Changes to a minibinder against a DUF6879 protein

The target was the DUF6879 domain-containing protein from Actinomadura sp. BRA 177.

Target sequence: MLCKNHFTMLHLDGFGAGSAWFGLIRAAVARGVAVRRARLVSEPVTDYIRFEHAVSGLHNVPAGEQIRWLSRRCASDLALPGNDFWVFDNRLVRFHHFSGDGQPLDDEFSEDPWVISLCLGAFEAVWSRAVDQAEFEPR

Starting binder sequence: MSRRRWRIYRAKNGKVLVVYPDDDGDATLRLLDKDGDVIFEVELPDVSDDTVDKLVEALIKLFMDD

The two are predicted to dock like this:
């Protein structure tokens, strides 16, 4: 049994949840890992975000992913890392980079304790304000 | 050879939603614009028919009822 059983994600700009992401969720949950994703969005939301919210509620959450949503206007006083990231087991950060057109680029990994602490703090700050998937209405 | 079949839903605004079931319990949903270009696509691994039905209903309401 793992002592640190958390995958956390701060999801700012990324497009395209895919089968690879869903597979990671399913595998993690099967091992007893808590998977939490904080999704920050600008309102009024795009059609893509409305689509993402529907899929998240009907597929990702039932698979065991915990998802909360926050309007970006409610995060003005938070210090957030500039890129989307995952933190795995409080030991590894994976940053996702995107082009200006939203195309996925190479990921960046860090085991630096300062980077990990920064990302976890940012995630928890957003998470504490964010609204559960089932209660969030994209506008 | 599954009881799951392709489903095609066409909206008055020209959008088309296509559901592609596959052999290993996955399904792909693809939303097309009036010109046939893909707006977005998602592959849903290991998805029940009930979940697909609910998602289709939600997507029709969101994108296709206008």
């Amino acid at each position: 049994m793992l002592c640190k059983n958390h995958f956390t994600m701060l999801h700012l700009d990324g497009f395209g949840a895919g089968s690879a992401w869903f597979g990671l969720i399913r595998a993690a949950v099967a091992r007893g890992v808590a998977v939490r994703r904080a999704r920050l969005v600008s309102e009024p939301v795009t059609d893509y975000i409305r689509f993402e919210h529907a899929v998240s509620g009907l597929h990702n959450v039932p698979a065991g992913e915990q998802i909360r949503w926050l309007s970006r206007r409610c995060a003005s006083d938070l210090a957030l890392p500039g890129n989307d990231f995952w933190v795995f087991d409080n030991r590894l950060v994976r940053f996702h980079h995107f082009s200006g057109d939203g195309q996925p680029l190479d990921d960046e990994f860090s085991e630096d304790p300062w980077v990990i602490s920064l990302c976890l703090g940012a995630f928890e700050a957003v998470w504490s304000r964010a609204v559960d998937q089932a209660e969030f209405e994209p506008r | 050879m599954s009881r799951r079949r392709w489903r095609i839903y066409r909206a008055k605004n020209g959008k088309v939603l296509v559901v592609y079931p596959d052999d290993d319990g996955d399904a792909t949903l693809r939303l097309l614009d009036k010109d046939g270009d893909v707006i977005f696509e998602v592959e849903l691994p290991d998805v029940s028919d009930d979940t697909v039905d609910k998602l289709v209903e939600a997507l029709i309401k969101l994108f296709m009822d206008d």

All structures and binding outcomes here were computed, and none rests on an experimental measurement.

The first design, E43P, was predicted to bind more weakly than the starting binder, the initial incumbent. Binder E43, on strand 4, had only grazed target S19, and with proline there the complex could not be modelled reliably. Proline lacks a backbone NH and fits poorly in most strands, so the cost probably lay in distorting the strand.

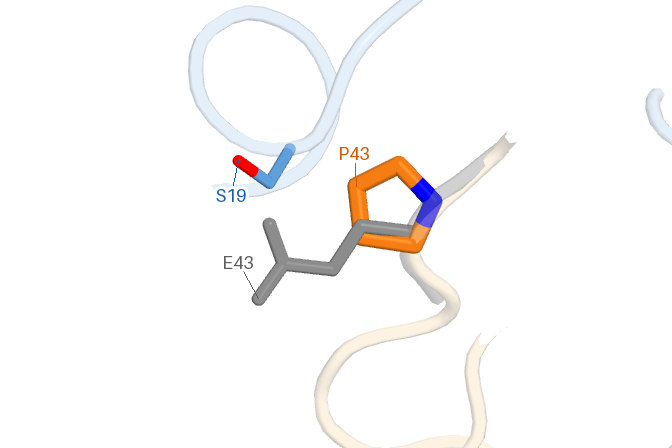
E43P laid onto the earlier design's pose near target S19, with the old side chain gray, the new one orange and target residues blue. Dashes in these pictures mark polar contacts in a single prediction; the discussion ignores those that don't recur across predictions.

L59E/L62Y came out behind in the prediction. On binder helix 1, L59 had rested against target F51, while L62 lightly brushed target R50 and A54. The variant had no dependable placement on the target. Putting a carboxylate where leucine had met an aromatic ring was a plausible cause, but the two changes were not separated.

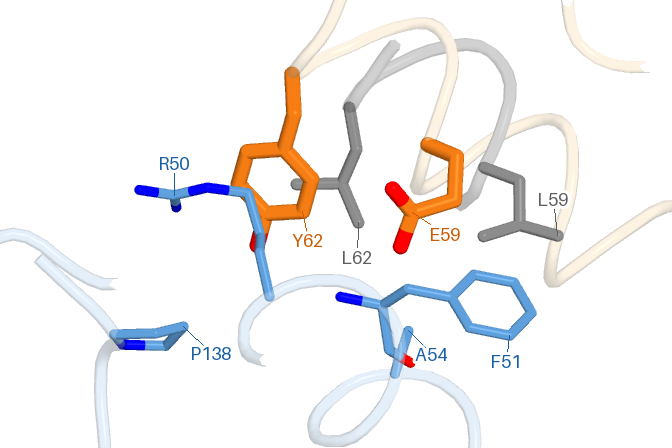
L59E/L62Y with target R50, F51, A54 and P138.

P45E/F63Y was computed to be unfavorable. Binder P45, on strand 4, had lain against target S19 and F22 and made a backbone hydrogen bond to target H59. Binder F63, on helix 1, had covered target D47, R50 and F51. The new binding mode was uncertain. Both changes made contact residues more polar, and either could have been responsible.

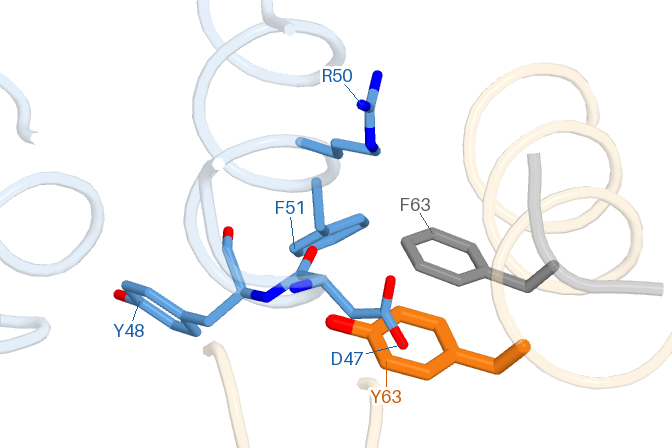
F63Y with target D47, Y48, R50 and F51.

With E43Q, predicted binding was about the same as the incumbent's. Glutamine skimmed target S19 just as glutamate had, though binder L55 lost contact with target A54. The negative charge at binder position 43 appeared dispensable, and the change was not kept.

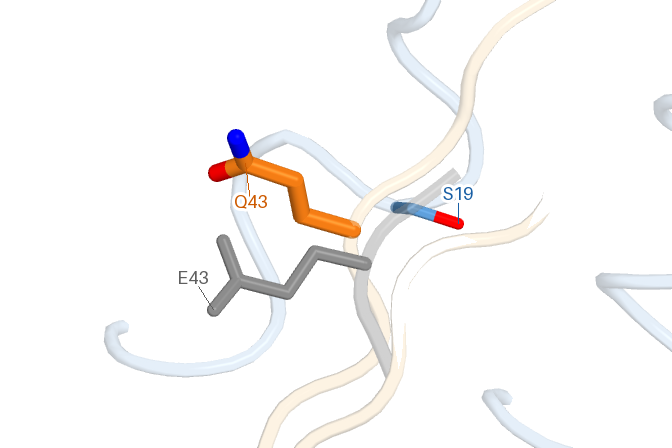
E43Q beside target S19.

E43D/L62R was predicted to bind more weakly. Both original binder residues had been marginal contacts, E43 with target S19 and L62 with target R50 and A54, yet the variant found no well-defined position. Aspartate is a poor strand former, and the new arginine might have been repelled by target R50. Neither explanation was tested alone.

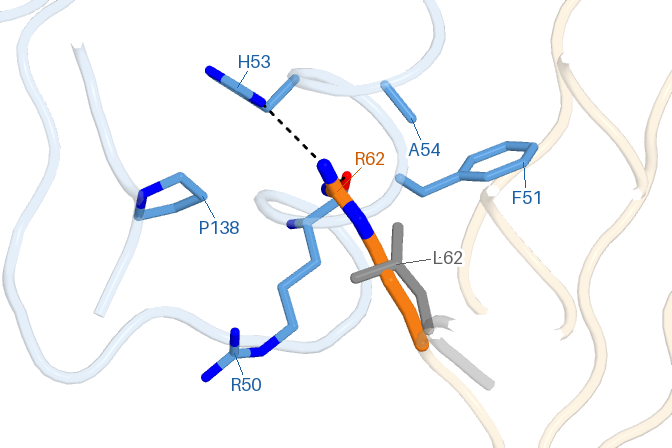
L62R with target R50, F51, H53, A54 and P138.

E43F came out roughly level in the prediction. Binder F43 sat more fully against target S19 than glutamate had and made a backbone hydrogen bond to it, with no clear benefit. Position 43 thus accepted quite different side chains, perhaps provided they suited a strand. The starting binder remained the incumbent.

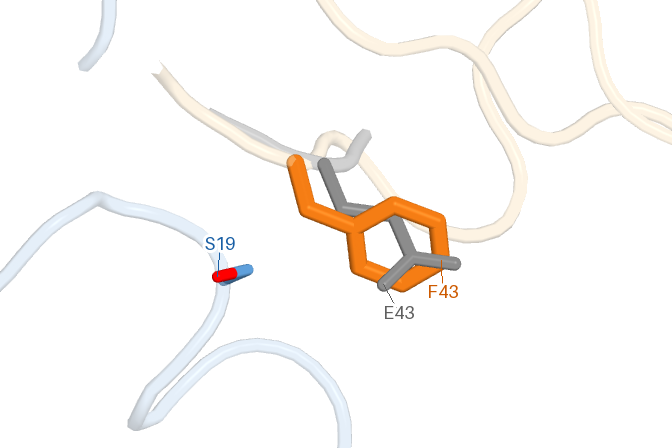
E43F beside target S19.

The change L55Y was computed to be unfavorable. Binder L55, on helix 1, had nestled among target A54, V55 and L58, a patch of aliphatic side chains. With tyrosine, no trustworthy arrangement of the complex emerged. The patch seemed to suit the shape of leucine better than a long, rigid ring ending in a hydroxyl.

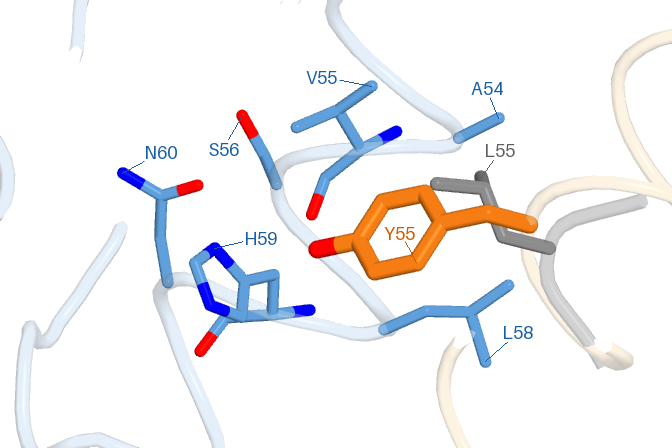
L55Y laid onto the earlier design's pose, with target A54, V55, S56, L58, H59 and N60.

L29F was predicted to bind far more tightly. Binder L29, on strand 3, had made no consistent contact with the target, whereas phenylalanine reached target F51. Binder I39 also gained contact with target D47, binder V42 gained target Y48, and binder L44 exchanged target H59 for V55. The larger ring likely filled space beside target F51 and helped seat the neighboring strand. This design became the incumbent.

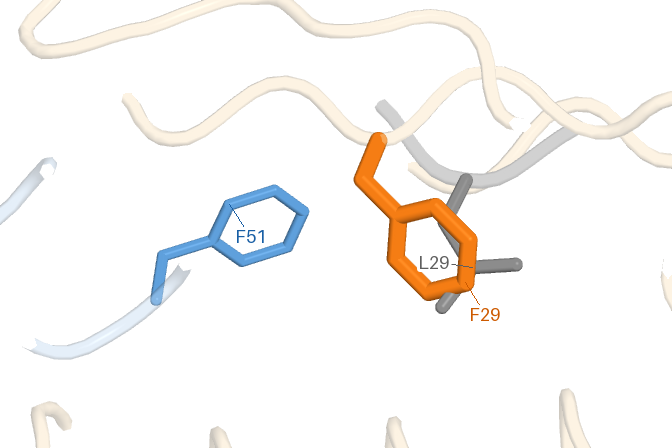
L29F with target F51.

Added to that design, V47I/M64L came out far ahead in the prediction. In the binder loop after strand 4, I47 leaned on target H59 as valine had. Position 64, on binder helix 1, had no lasting target contact before or after. The contacts did not explain the gain, although a snugger fit at target H59 or a steadier helix was conceivable. Both changes were carried forward in the new incumbent.

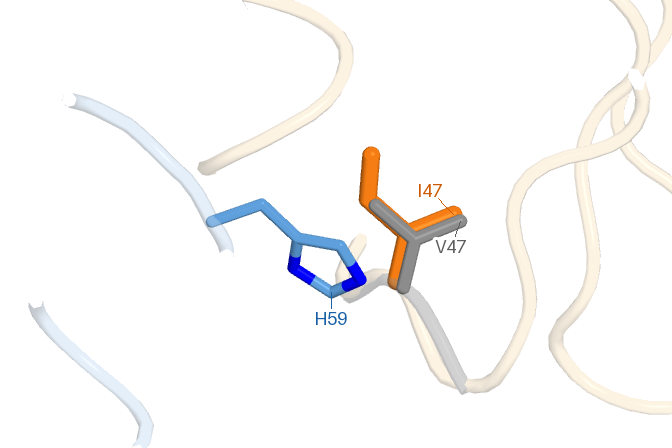
V47I with target H59.

D37E was computed to be about neutral. This binder loop position made no regular contact with the target as either aspartate or glutamate. Lengthening the side chain while keeping its charge apparently mattered little there, and D37 stayed.

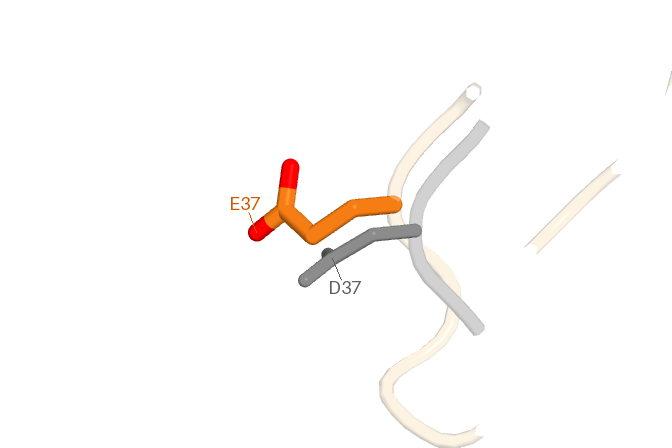
D37E, with no target residue close enough to be drawn.

For D46N/L55F, the prediction was much weaker binding. Binder D46, in the loop after strand 4, had touched target F22 and formed a salt bridge with target R26. Binder L55 had occupied the patch of target A54, V55 and L58. The variant could not be placed with confidence. Asparagine removed the charge needed for the salt bridge, and phenylalanine again put a ring at position 55, so either or both may have contributed.

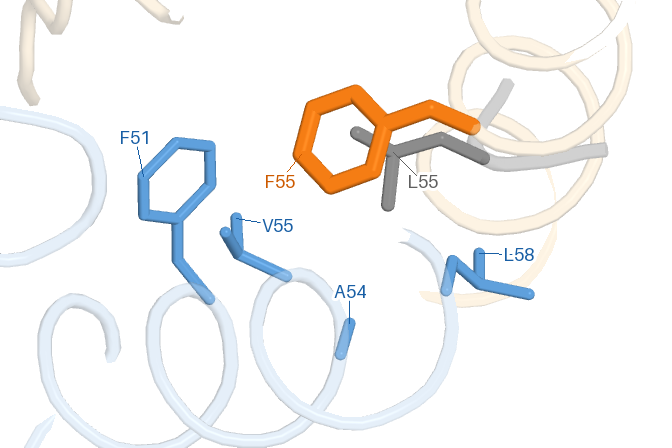
L55F with target F51, A54, V55 and L58.

V42L fell far behind the incumbent in the prediction. Binder V42, on strand 4, had fitted against target A17, Y48 and F51, but leucine retained only F51. A larger side chain therefore reached less of the target. The site appeared to need the compact shape of valine, whose branching next to the backbone also favors a strand.

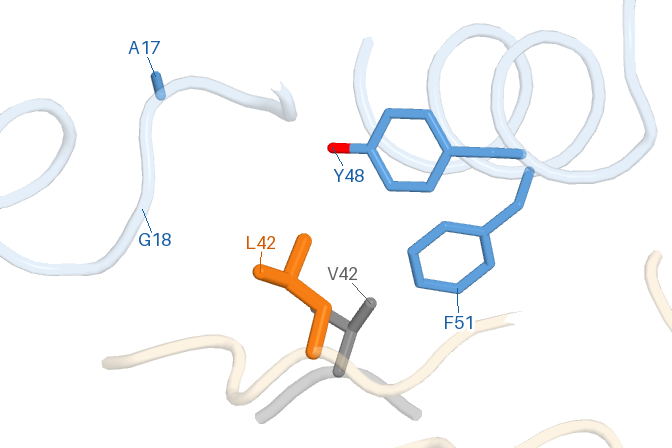
V42L with target A17, G18, Y48 and F51.

F29I/F40D was computed to be unfavorable. Binder I29 still met target F51. On strand 4, binder F40 had spanned target D47, Y48 and F51; aspartate kept the aromatic partners, lost D47 and brought its negative charge close to target E52. Nearby, binder L31 gained target F51, binder I39 gained target Y48, and binder V42 traded target Y48 for V55, while binder L44 lost target F51 and V55. Charge repulsion and the loss of both binder rings were plausible causes that could not be disentangled.

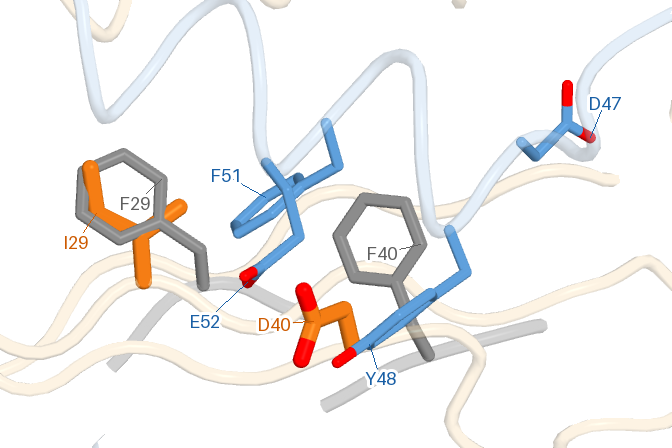
F29I/F40D with target D47, Y48, F51 and E52.

F40R was predicted to bind far more weakly. This was despite binder R40 forming a salt bridge with target E52 and a hydrogen bond to target Y48, while still lying against Y48 and F51. Binder L31, I39 and L44 picked up target F51, Y48 and H59 respectively, but binder V42 lost target Y48 and binder L44 lost target F51. Designs with either charge at position 40 had now done worse, suggesting that this aromatic surface preferred a nonpolar ring even to a complementary charge.

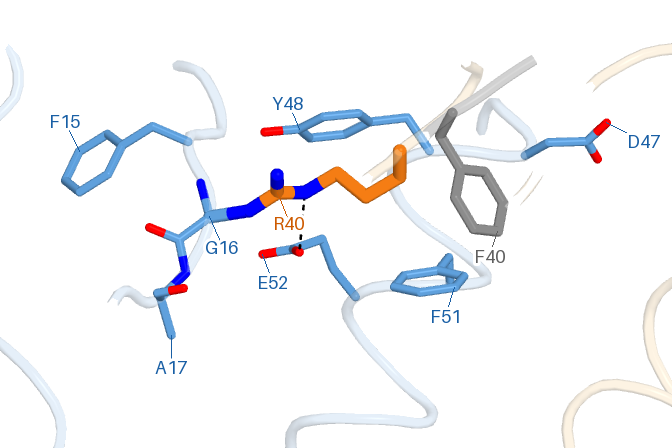
F40R with target F15, G16, A17, D47, Y48, F51 and E52.

L55I came out behind in the prediction. Binder I55 held on to target V55 and L58 but no longer reached target A54. Isoleucine matches leucine in size but branches nearer the backbone and is less comfortable in a helix. Together with the aromatic variants, this pointed to a preference for leucine's particular shape over hydrophobicity alone.

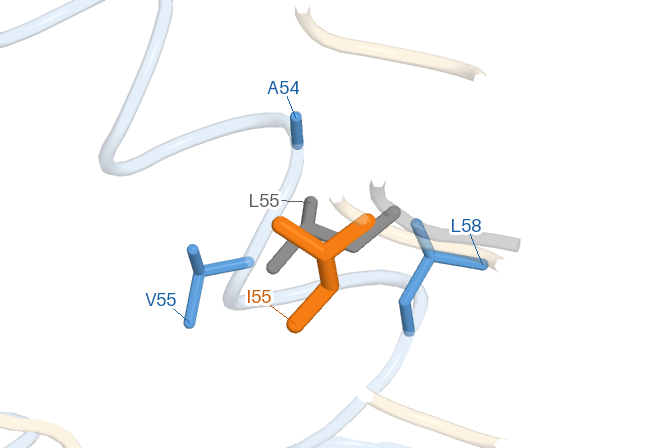
L55I with target A54, V55 and L58.

F40R/L44W was computed to be strongly unfavorable. On binder strand 4, F40 had covered target D47, Y48 and F51, and L44 had tucked against target A17, F51 and V55. The modelling gave no convincing complex for the variant. F40R had already been very costly alone, so tryptophan's share was unclear, though its bulk may have crowded the site.

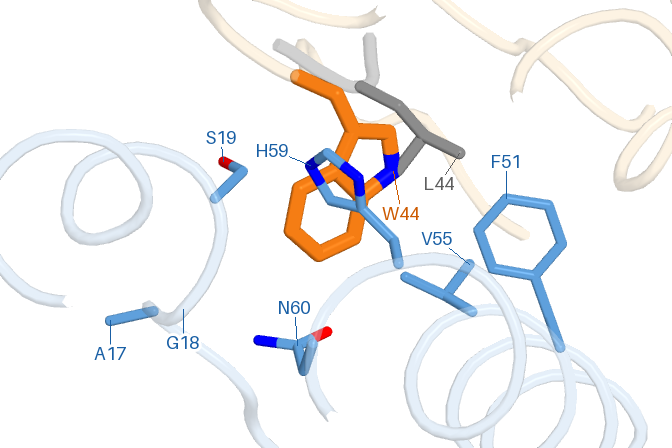
L44W with target A17, G18, S19, F51, V55, H59 and N60.

A11G/L44I was predicted to bind more tightly. Binder position 11, on strand 1, stayed out of sustained contact with the target as either residue. Binder I44 kept target F51 and V55, gave up A17 and gained H59. Isoleucine may have suited both the strand and this surface better than leucine, but without the single changes neither could be credited. The design became the incumbent with both.

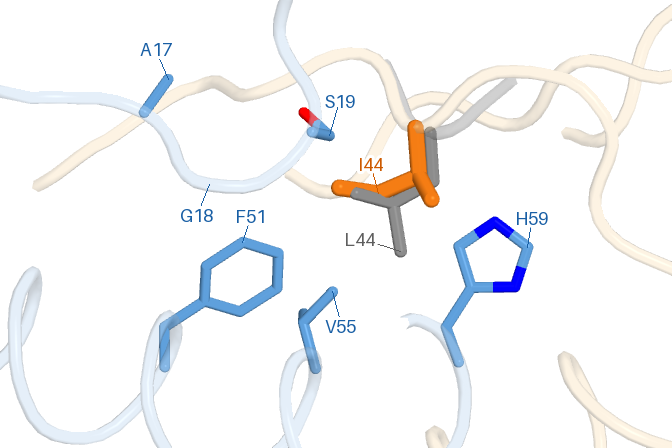
L44I with target A17, G18, S19, F51, V55 and H59.

The best design overall carried A11G/L29F/L44I/V47I/M64L. It was predicted to bind far more tightly than the starting binder, with a confidently modelled interface.

Final binder sequence: MSRRRWRIYRGKNGKVLVVYPDDDGDATFRLLDKDGDVIFEVEIPDISDDTVDKLVEALIKLFLDD

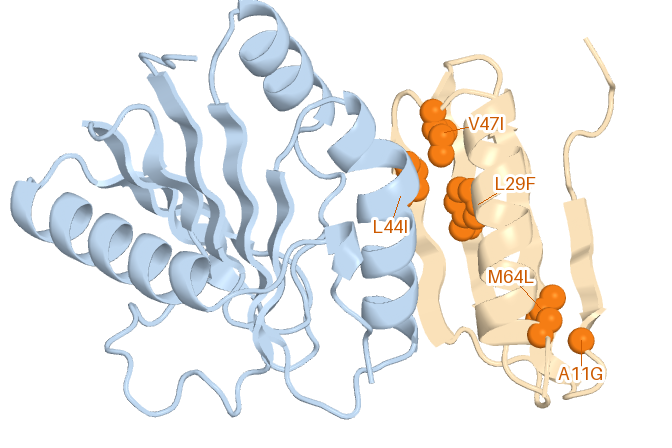
The whole final complex, with the target pale blue, the binder pale orange and the side chains that differ from the start as orange spheres.

Taken together, the predictions favored a close nonpolar fit around target F51, which was contacted by binder F29, F40, V42, I44, L59 and F63. The clearest preferences were for phenylalanine at binder positions 29 and 40 and a compact valine at 42, with the latter two also meeting target Y48. The patch of target A54, V55 and L58 favored leucine at binder position 55, with binder T51 and K54 also touching L58. Target H59 was met by binder I44 and I47 and by the backbone of binder P45, although the support for these residues came from paired changes.

Polar pairings accompanied this core in the final model: binder D46 with target R26, and binder K15 with target D47. Neither was tested in isolation. Binder position 37 tolerated glutamate, and position 43 tolerated glutamine or phenylalanine, without predicted gain.

The predictions disfavored proline at binder position 43, leucine at 42, tyrosine or isoleucine at 55, and arginine at 40 even when it made a salt bridge. Designs with aspartate at 40, glutamate at 45 or 59, phenylalanine at 55, or tyrosine or arginine at 62 also fared worse, though always alongside another change. On this target, the predictions favored well-fitted hydrophobic side chains at the center of the interface, with charges kept to its edges.